# Fitting a minibinder to bacterial ribosomal protein uL23

The surface covered by this binder combines exposed hydrophobic side chains with a strip of positive charge, spread over helices, strands and loops. It belongs to uL23, a protein of the bacterial large ribosomal subunit. The binder has 82 residues and three helices, of which the second makes most of the contacts.

Target sequence: MHVFQVLKRPIITEKSTLLQEQNKYVFEILPRANKTQVREAVERAFDVNVTNVNIVMNAGENRRLRNGRWLRTSATKKAIVTVASGQTIQLFEGA

Starting binder: QKEAKEKIIKIFNKAKIKIKKALKLLKKAKNPKEKRKATRAVVMIQFKTREKIRKIVEEFGGGDGDDYDALFDEFLEDIVDD

In silico complex, binder last:
């Protein structure tokens, strides 16, 4: 499993944005990824030291789309990654 | 539904080209700094691409958004084997 395959996307919500103030970043990861693989992927991709990784599983749910149809979302696996003090992960280029 | 699928395929193919270019830079990297830059580029291209596809699926109600994530996962696995 390659580093590029582990991190699928960053999770950007009001809650996860607050976590970034505590040096914590939330990523959706591959279901088969483990803590060690997540740590390595983040450290190699962003050149940071990872102090902790927490794995969280979310169940799928039914959602109503804007066009009125229903969508069944699959279960997702997330990782909350804590980086060393003084370090940050830049997830998007800002102005 | 057909239009959404065609749009997603175009986005996927563009990302494929960009990732292949970034992986070539990774293979040519001579020092750790260049390796990290190329690695980050692949990751960021993936992030942006999956986000675009997810938004299209939500807008048009494709119902199979997870299938496109699986296709992207498969693509990354194939490109590593090449």
């Amino acid at each position: 499993m390659h580093v590029f395959q582990v991190l699928k996307r960053p999770i950007i919500t009001e809650k996860s944005t607050l976590l970034q103030e505590q040096n914590k970043y939330v990523f959706e990861i591959l279901p088969r990824a483990n803590k060690t693989q997540v740590r390595e992927a983040v450290e190699r991709a962003f050149d940071v030291n990872v102090t902790n990784v927490n794995i969280v599983m979310n169940a799928g749910e039914n959602r109503r789309l804007r066009n009125g149809r229903w969508l069944r979302t699959s279960a997702t696996k997330k990782a909350i990654v804590t980086v060393a003090s003084g370090q940050t992960i830049q997830l998007f280029e800002g102005a | 539904q057909k239009e959404a699928k065609e749009k997603i395929i175009k986005i996927f193919n563009k990302a494929k080209i960009k990732i292949k270019k970034a992986l070539k830079l990774l293979k040519k990297a001579k020092n750790p700094k260049e390796k990290r830059k190329a690695t980050r580029a692949v990751v960021m291209i993936q992030f942006k691409t999956r986000e675009k596809i997810r938004k299209i699926v939500e807008e048009f109600g494709g119902g199979d958004g997870d299938d496109y994530d699986a296709l992207f996962d498969e693509f990354l696995e194939d490109i590593v084997d090449d």

All structures and binding outcomes here are computed, and none has been measured. Each step mutates the parent, the best binder so far, and is compared with it.

## Around target F4

Problem 1. Binder K55, in helix 2, has no steady target contact, while V80, in helix 3, packs on target H2. If K55->E and V80->L were made, would predicted binding suffer?

Solution. No, it improves, and this becomes the parent. L80 reaches target F4 and Q5 as well as H2, while E55 stays uninvolved. The longer leucine plausibly covers more surface, though neither mutation is tested alone.

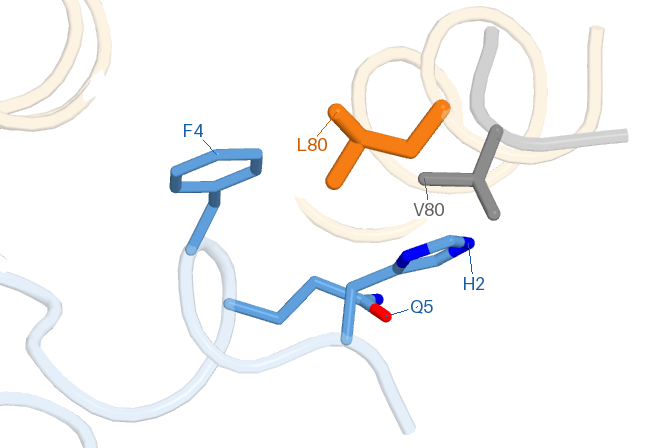
V80->L beside target H2, F4 and Q5, with the old side chain gray, the new one orange and target residues blue. Here and below, any dashes link polar atoms that lie close in one sampled model; a bond that most other predictions lack is treated as absent in the text.

Problem 2. Binder T39, in helix 2, packs on target F4 and A45. Does T39->A strengthen the modelled hold on the target?

Solution. Yes, predicted binding strengthens, giving a new parent. A39 keeps only the F4 contact, and binder V43 now meets that ring too, although binder L23 leaves it. A smaller side chain with no hydroxyl may let the helix settle better on this hydrophobic patch.

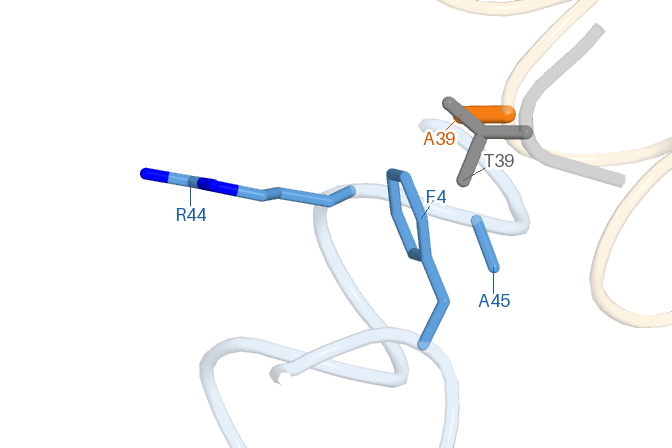
T39->A with target F4, R44 and A45.

## The end of helix 2 and the following loop

Problem 3. Binder E58 forms a salt bridge with target R63. Would E58->A be a gain or a loss for predicted binding?

Solution. Neither one, so the parent stays. A58 has no steady contact, suggesting that the bridge contributes little in this parent.

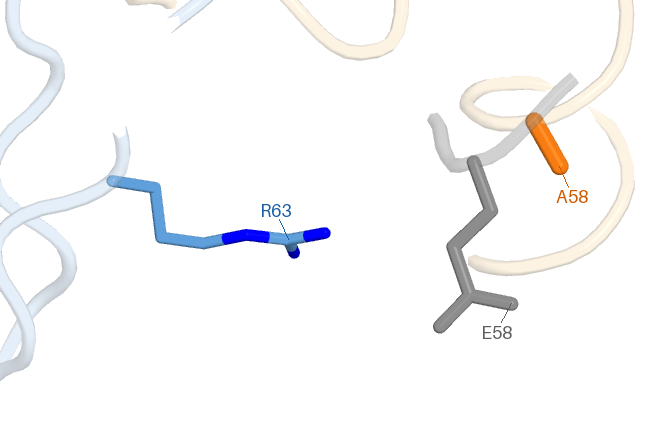
E58->A with target R63.

Problem 4. Binder E59 makes a backbone hydrogen bond to target R66. Does E59->W cost us anything in predicted binding?

Solution. No cost; it holds, and the parent is unchanged. W59 only grazes R66, so the large ring apparently finds nowhere useful to pack.

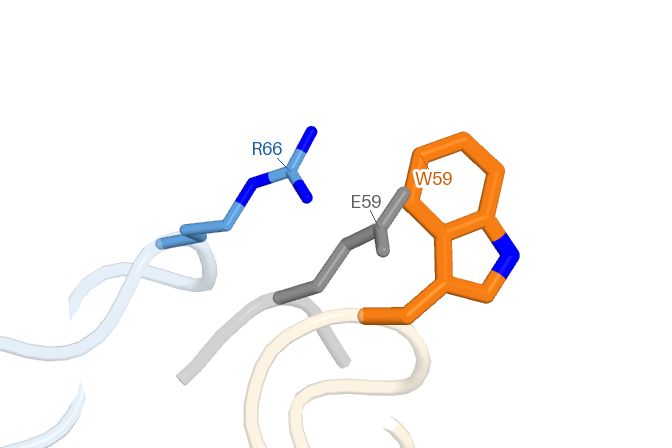
E59->W with target R66.

Problem 5. Binder D64, in the loop, makes no lasting target contact. If D64->E were made, would predicted binding suffer?

Solution. No, it holds steady, and we keep the parent. E64 has no partner either, as might be expected when an uninvolved acid grows by one carbon.

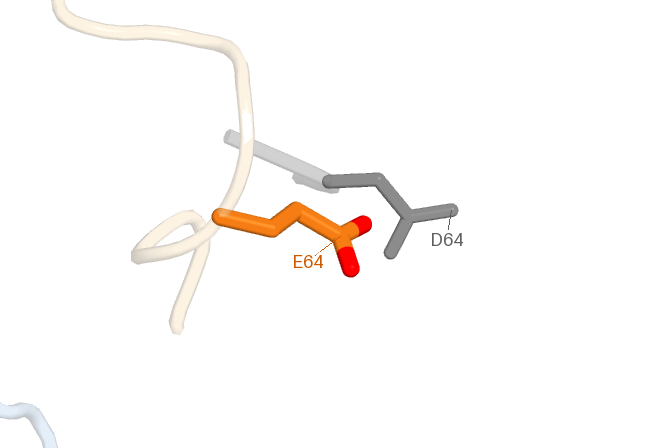
D64->E, with the old binder laid onto the new pose and no target residue near enough to draw.

## The faces of helices 2 and 3

Problem 6. Binder V42, in helix 2, packs on target F4. Binder K30, in a loop, and K48, in helix 2, have no steady contacts. Do K30->R, V42->I and K48->E strengthen the modelled hold?

Solution. Yes, predicted binding strengthens greatly, and all three pass into the new parent. I42 still packs on F4, while R30 and E48 remain uninvolved. Farther along, binder E58 and E59 gain hydrogen bonds with target loop residues R66 and N67. Isoleucine may fit the ring more fully, but no single mutation can be credited, and the local contacts do not explain the distant bonds.

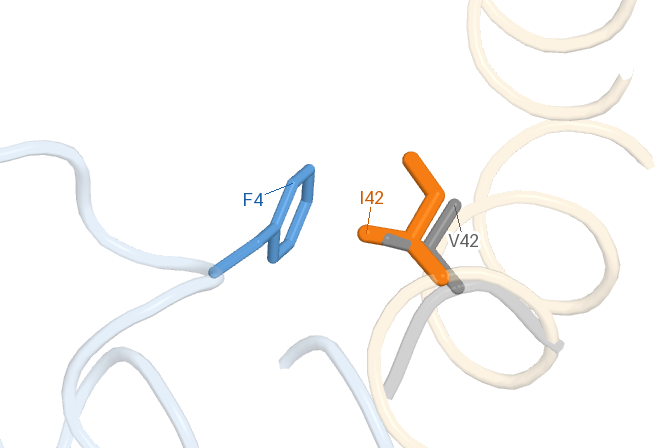
V42->I with target F4.

Problem 7. In helix 3, binder D73 forms a salt bridge with target K8 and packs on L30, while binder E77 brushes target Q5. The binder's terminal D82 has no steady partner. Would D73->E, E77->S and D82->Q be a predicted gain or loss?

Solution. A large predicted loss, so the parent stays. E73 and S77 both hydrogen-bond to Q5, but the K8 bridge disappears, as do the newly gained loop bonds. Aspartate's length may suit K8, and shedding two negative charges may also hurt beside this basic surface.

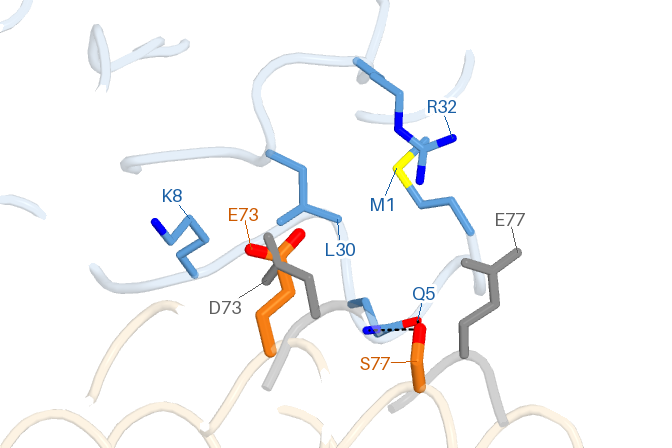
D73->E and E77->S with target M1, Q5, K8, L30 and R32.

Problem 8. Binder R40, in helix 2, packs on target F46, bonds to the Q90 backbone and pairs with E93. Binder G62 skims target L65 and R69 to L71, and binder D69, in helix 3, bridges target K8 and R9. Do R40->Y, G62->A and D69->A cost us anything in predicted binding?

Solution. Yes, a great deal, and the variant is dropped. Y40 keeps the packing and hydrogen bond but cannot form a salt bridge, and neither alanine holds a contact. Losing three salt bridges is a likely cause, though replacing glycine could also strain the loop.

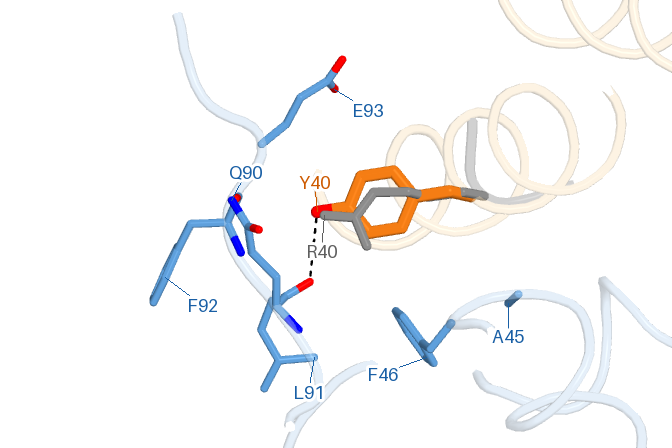
R40->Y with target A45, F46, Q90, L91, F92 and E93.

## Target D47 and the patch around target P10

Problem 9. Binder R36, early in helix 2, packs on target D47 and forms a salt bridge with it. Binder E58 now engages target R63, R66 and N67. If R36->T and E58->A were made, would predicted binding suffer?

Solution. Yes, it suffers, and the parent remains. T36 touches D47 without a charge to pair with it, while A58 lets go and nearby backbone bonds vanish. Either change could be responsible.

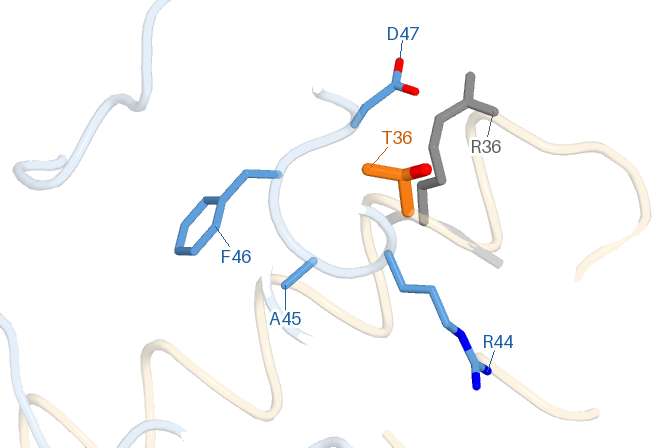
R36->T with target R44, A45, F46 and D47.

Problem 10. Binder F47, in helix 2, packs on target L7, K8, R9, P10, F27 and F46. Binder E77 grazes target Q5, and binder L80 rests on target H2 and Q5. Do F47->I, E77->G and L80->Q strengthen the modelled hold?

Solution. No, predicted binding gets much weaker, so none is kept. I47 reaches only P10 and G77 has no steady contact, although Q80 adds hydrogen bonds to H2 and Q5. Isoleucine probably cannot fill the ring's place, and glycine may also loosen helix 3.

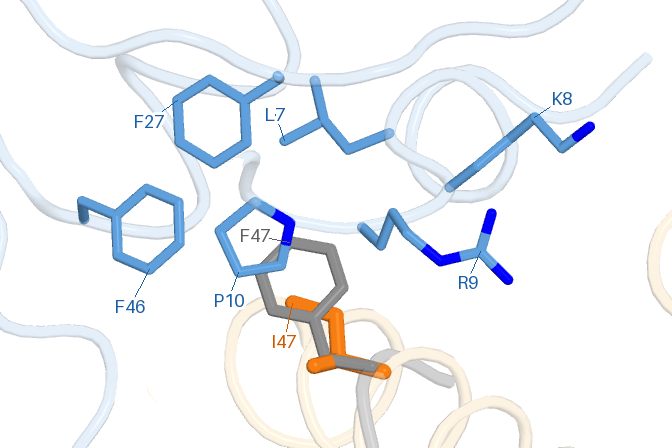
F47->I with target L7, K8, R9, P10, F27 and F46.

Problem 11. Binder I17, in helix 1, has no steady target contact, R36 pairs with target D47, and E77 just reaches target Q5. Would I17->R, R36->T and E77->S be a predicted gain or loss?

Solution. A predicted loss, leaving the parent in place. R17 finds no partner and S77 still only grazes Q5. The D47 bridge goes again, along with the one from binder R40 to target E93. Suspicion falls on R36->T, which this step shares with step 9.

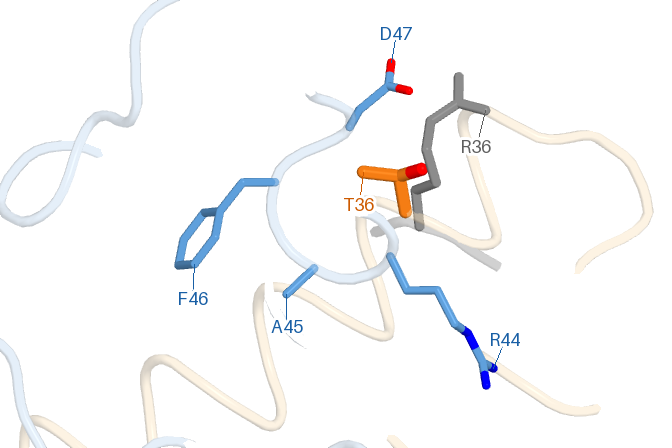
R36->T against target R44, A45, F46 and D47.

Problem 12. Take binder R36 and its bridge to target D47 alone. Does R36->T cost us anything in predicted binding?

Solution. Yes, predicted binding drops, and the parent keeps R36. Threonine retains the packing without the charge pair, and the distant bonds from binder E58 and E59 to the target loop also go. The long, positive side chain seems to matter, and its removal could account for steps 9 and 11.

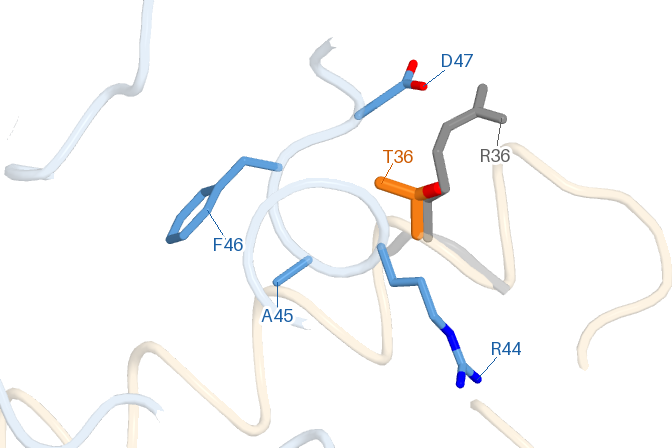
R36->T near target R44, A45, F46 and D47.

## Along helix 2 toward the target loop

Problem 13. Binder Q46 hydrogen-bonds to the backbone of target F4. Binder E58 holds target R63, R66 and N67, and binder F60 makes a backbone bond to target R69. If Q46->I, E58->Q and F60->L were made, would predicted binding suffer?

Solution. Yes, severely, so the parent stays. I46 merely skims target F4, L7 and K8, while Q58 and L60 lose their partners. Isoleucine's side chain cannot hydrogen-bond and glutamine lacks a charge for R63, so the damage may come from both sites.

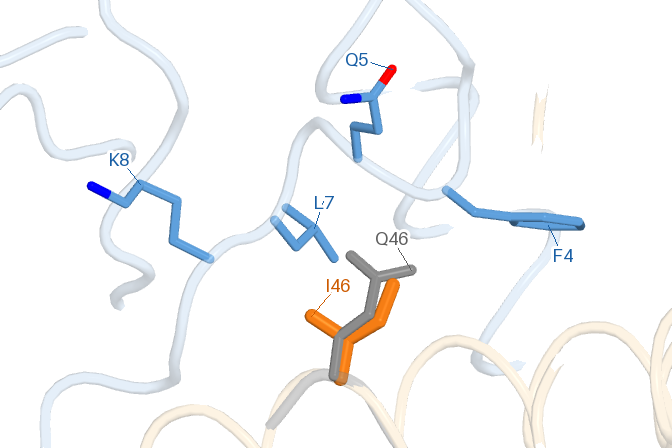
Q46->I with target F4, Q5, L7 and K8.

Problem 14. Binder E58 engages target R63, R66 and N67, whereas G65, in the binder's loop, has no steady partner. Do E58->A and G65->Y strengthen the modelled hold?

Solution. No, predicted binding gets far weaker, and both are discarded. Y65 hydrogen-bonds to target R9, but A58 only brushes target L65, and binder residues 59 to 61 lose backbone bonds. Since E58->A is neutral on an earlier parent and accompanies a smaller loss in step 9, tyrosine may be distorting a loop that needs glycine's flexibility.

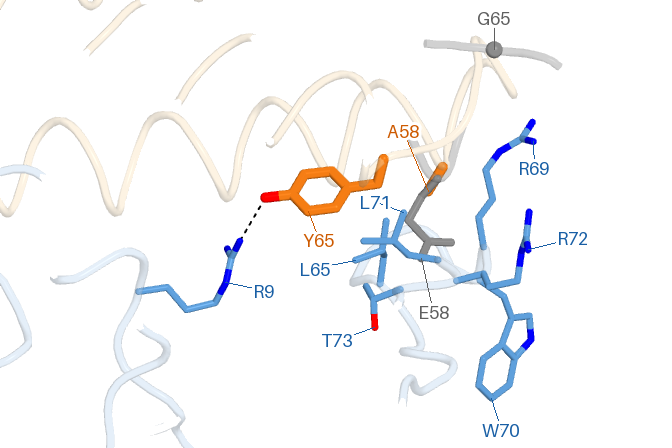
E58->A and G65->Y with target R9, L65 and R69 to T73, the old binder laid onto the new pose.

Problem 15. Binder F47 fills the patch around target P10. Binder R50 packs on target K8 and R9, despite their like charges, and bonds to the K8 backbone. Binder L80 lies on target H2 and Q5. Would F47->Q, R50->E and L80->R be a predicted gain or loss?

Solution. A large predicted loss, and the parent stands. The model cannot place this variant reliably, so its contacts are unknown. Glutamate might seem a better charge match, but it cannot donate arginine's hydrogen bond, and two hydrophobic contacts turn polar at the same time.

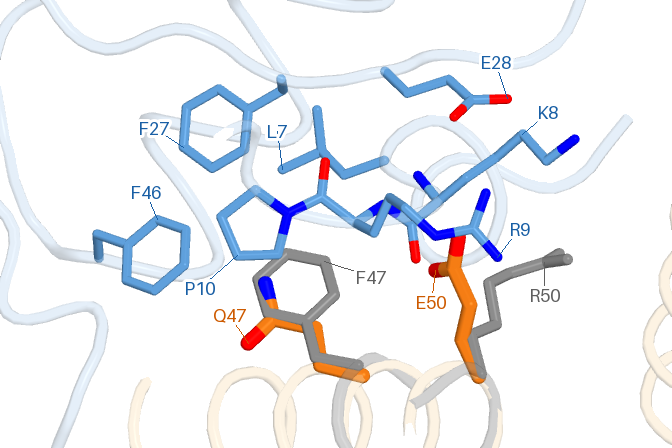
F47->Q and R50->E with target L7 to P10, F27, E28 and F46, the variant laid onto the parent's pose.

Problem 16. Binder Q46 bonds to the target F4 backbone, binder V57 lightly touches target L65, N67 and L71, and binder E58 holds target R63, R66 and N67. Do Q46->G, V57->A and E58->A cost us anything in predicted binding?

Solution. Yes, the predicted cost is heavy, and we keep the parent. G46 only grazes target K8, and both alanines lose contact. As in step 13, the F4 bond and the loop contacts go together, so their shares cannot be separated. Glycine may also weaken helix 2.

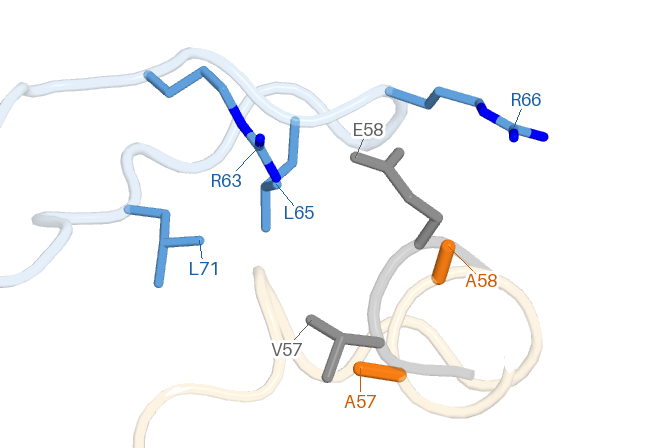
E58->A and V57->A with target R63, L65, R66 and L71.

Problem 17. Binder M44 packs on target F46, binder E59 makes a backbone bond to target N67, and binder E77 brushes target Q5. If M44->V, E59->K and E77->T were made, would predicted binding suffer?

Solution. Yes, greatly, so these are dropped. T77 gains a hydrogen bond to Q5, but V44 leaves F46, just touching target L91, and K59 loses its contact. Valine may be too short, and lysine may be repelled by the arginine-rich target loop.

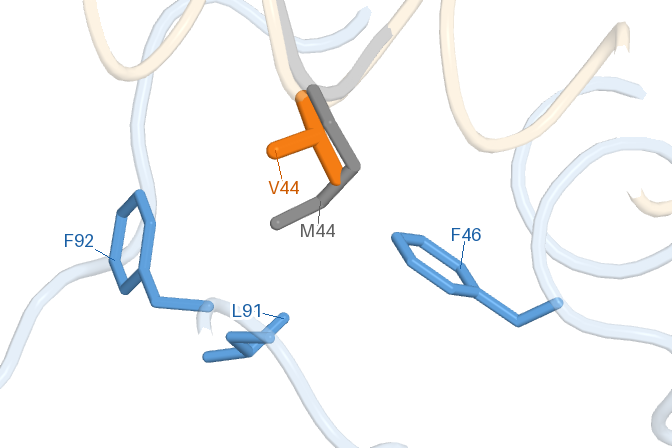
M44->V with target F46, L91 and F92.

## What this surface asks of a binder

The best design comes from step 6 and carries K30->R, T39->A, V42->I, K48->E, K55->E and V80->L. It is predicted to bind far better than the start, with a confidently modelled interface.

Final binder: QKEAKEKIIKIFNKAKIKIKKALKLLKKARNPKEKRKAARAIVMIQFETREKIREIVEEFGGGDGDDYDALFDEFLEDILDD

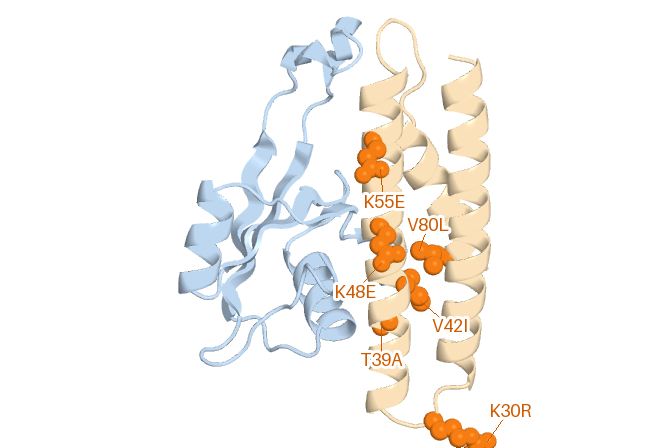
The final complex, with the target pale blue, the binder pale orange and side chains that differ from the start as orange spheres.

The predictions favor hydrophobic cover for target F4, supplied by binder L26, a small A39, I42 and V43, with L80 on target H2 and Q5. They also favor an aromatic ring at binder 47, a long hydrophobic side chain at 44, and hydrogen-bond donors at 46 and 50 facing the target backbone.

Favored charge pairs are binder R36 with target D47, binder R40 with target E93, and binder D69 and D73 with target K8 and R9. Binder E58 and the glycine-rich loop after it lie along target R63 to W70. Only positions 36 and 39 show an effect in single mutations, so the other preferences are inferred from combinations and contacts.

The predictions argue against shrinking binder F47, removing these charge pairs or crowding the loop glycines. Extra hydrogen bonds to target Q5 do not rescue any variant that gives up such features.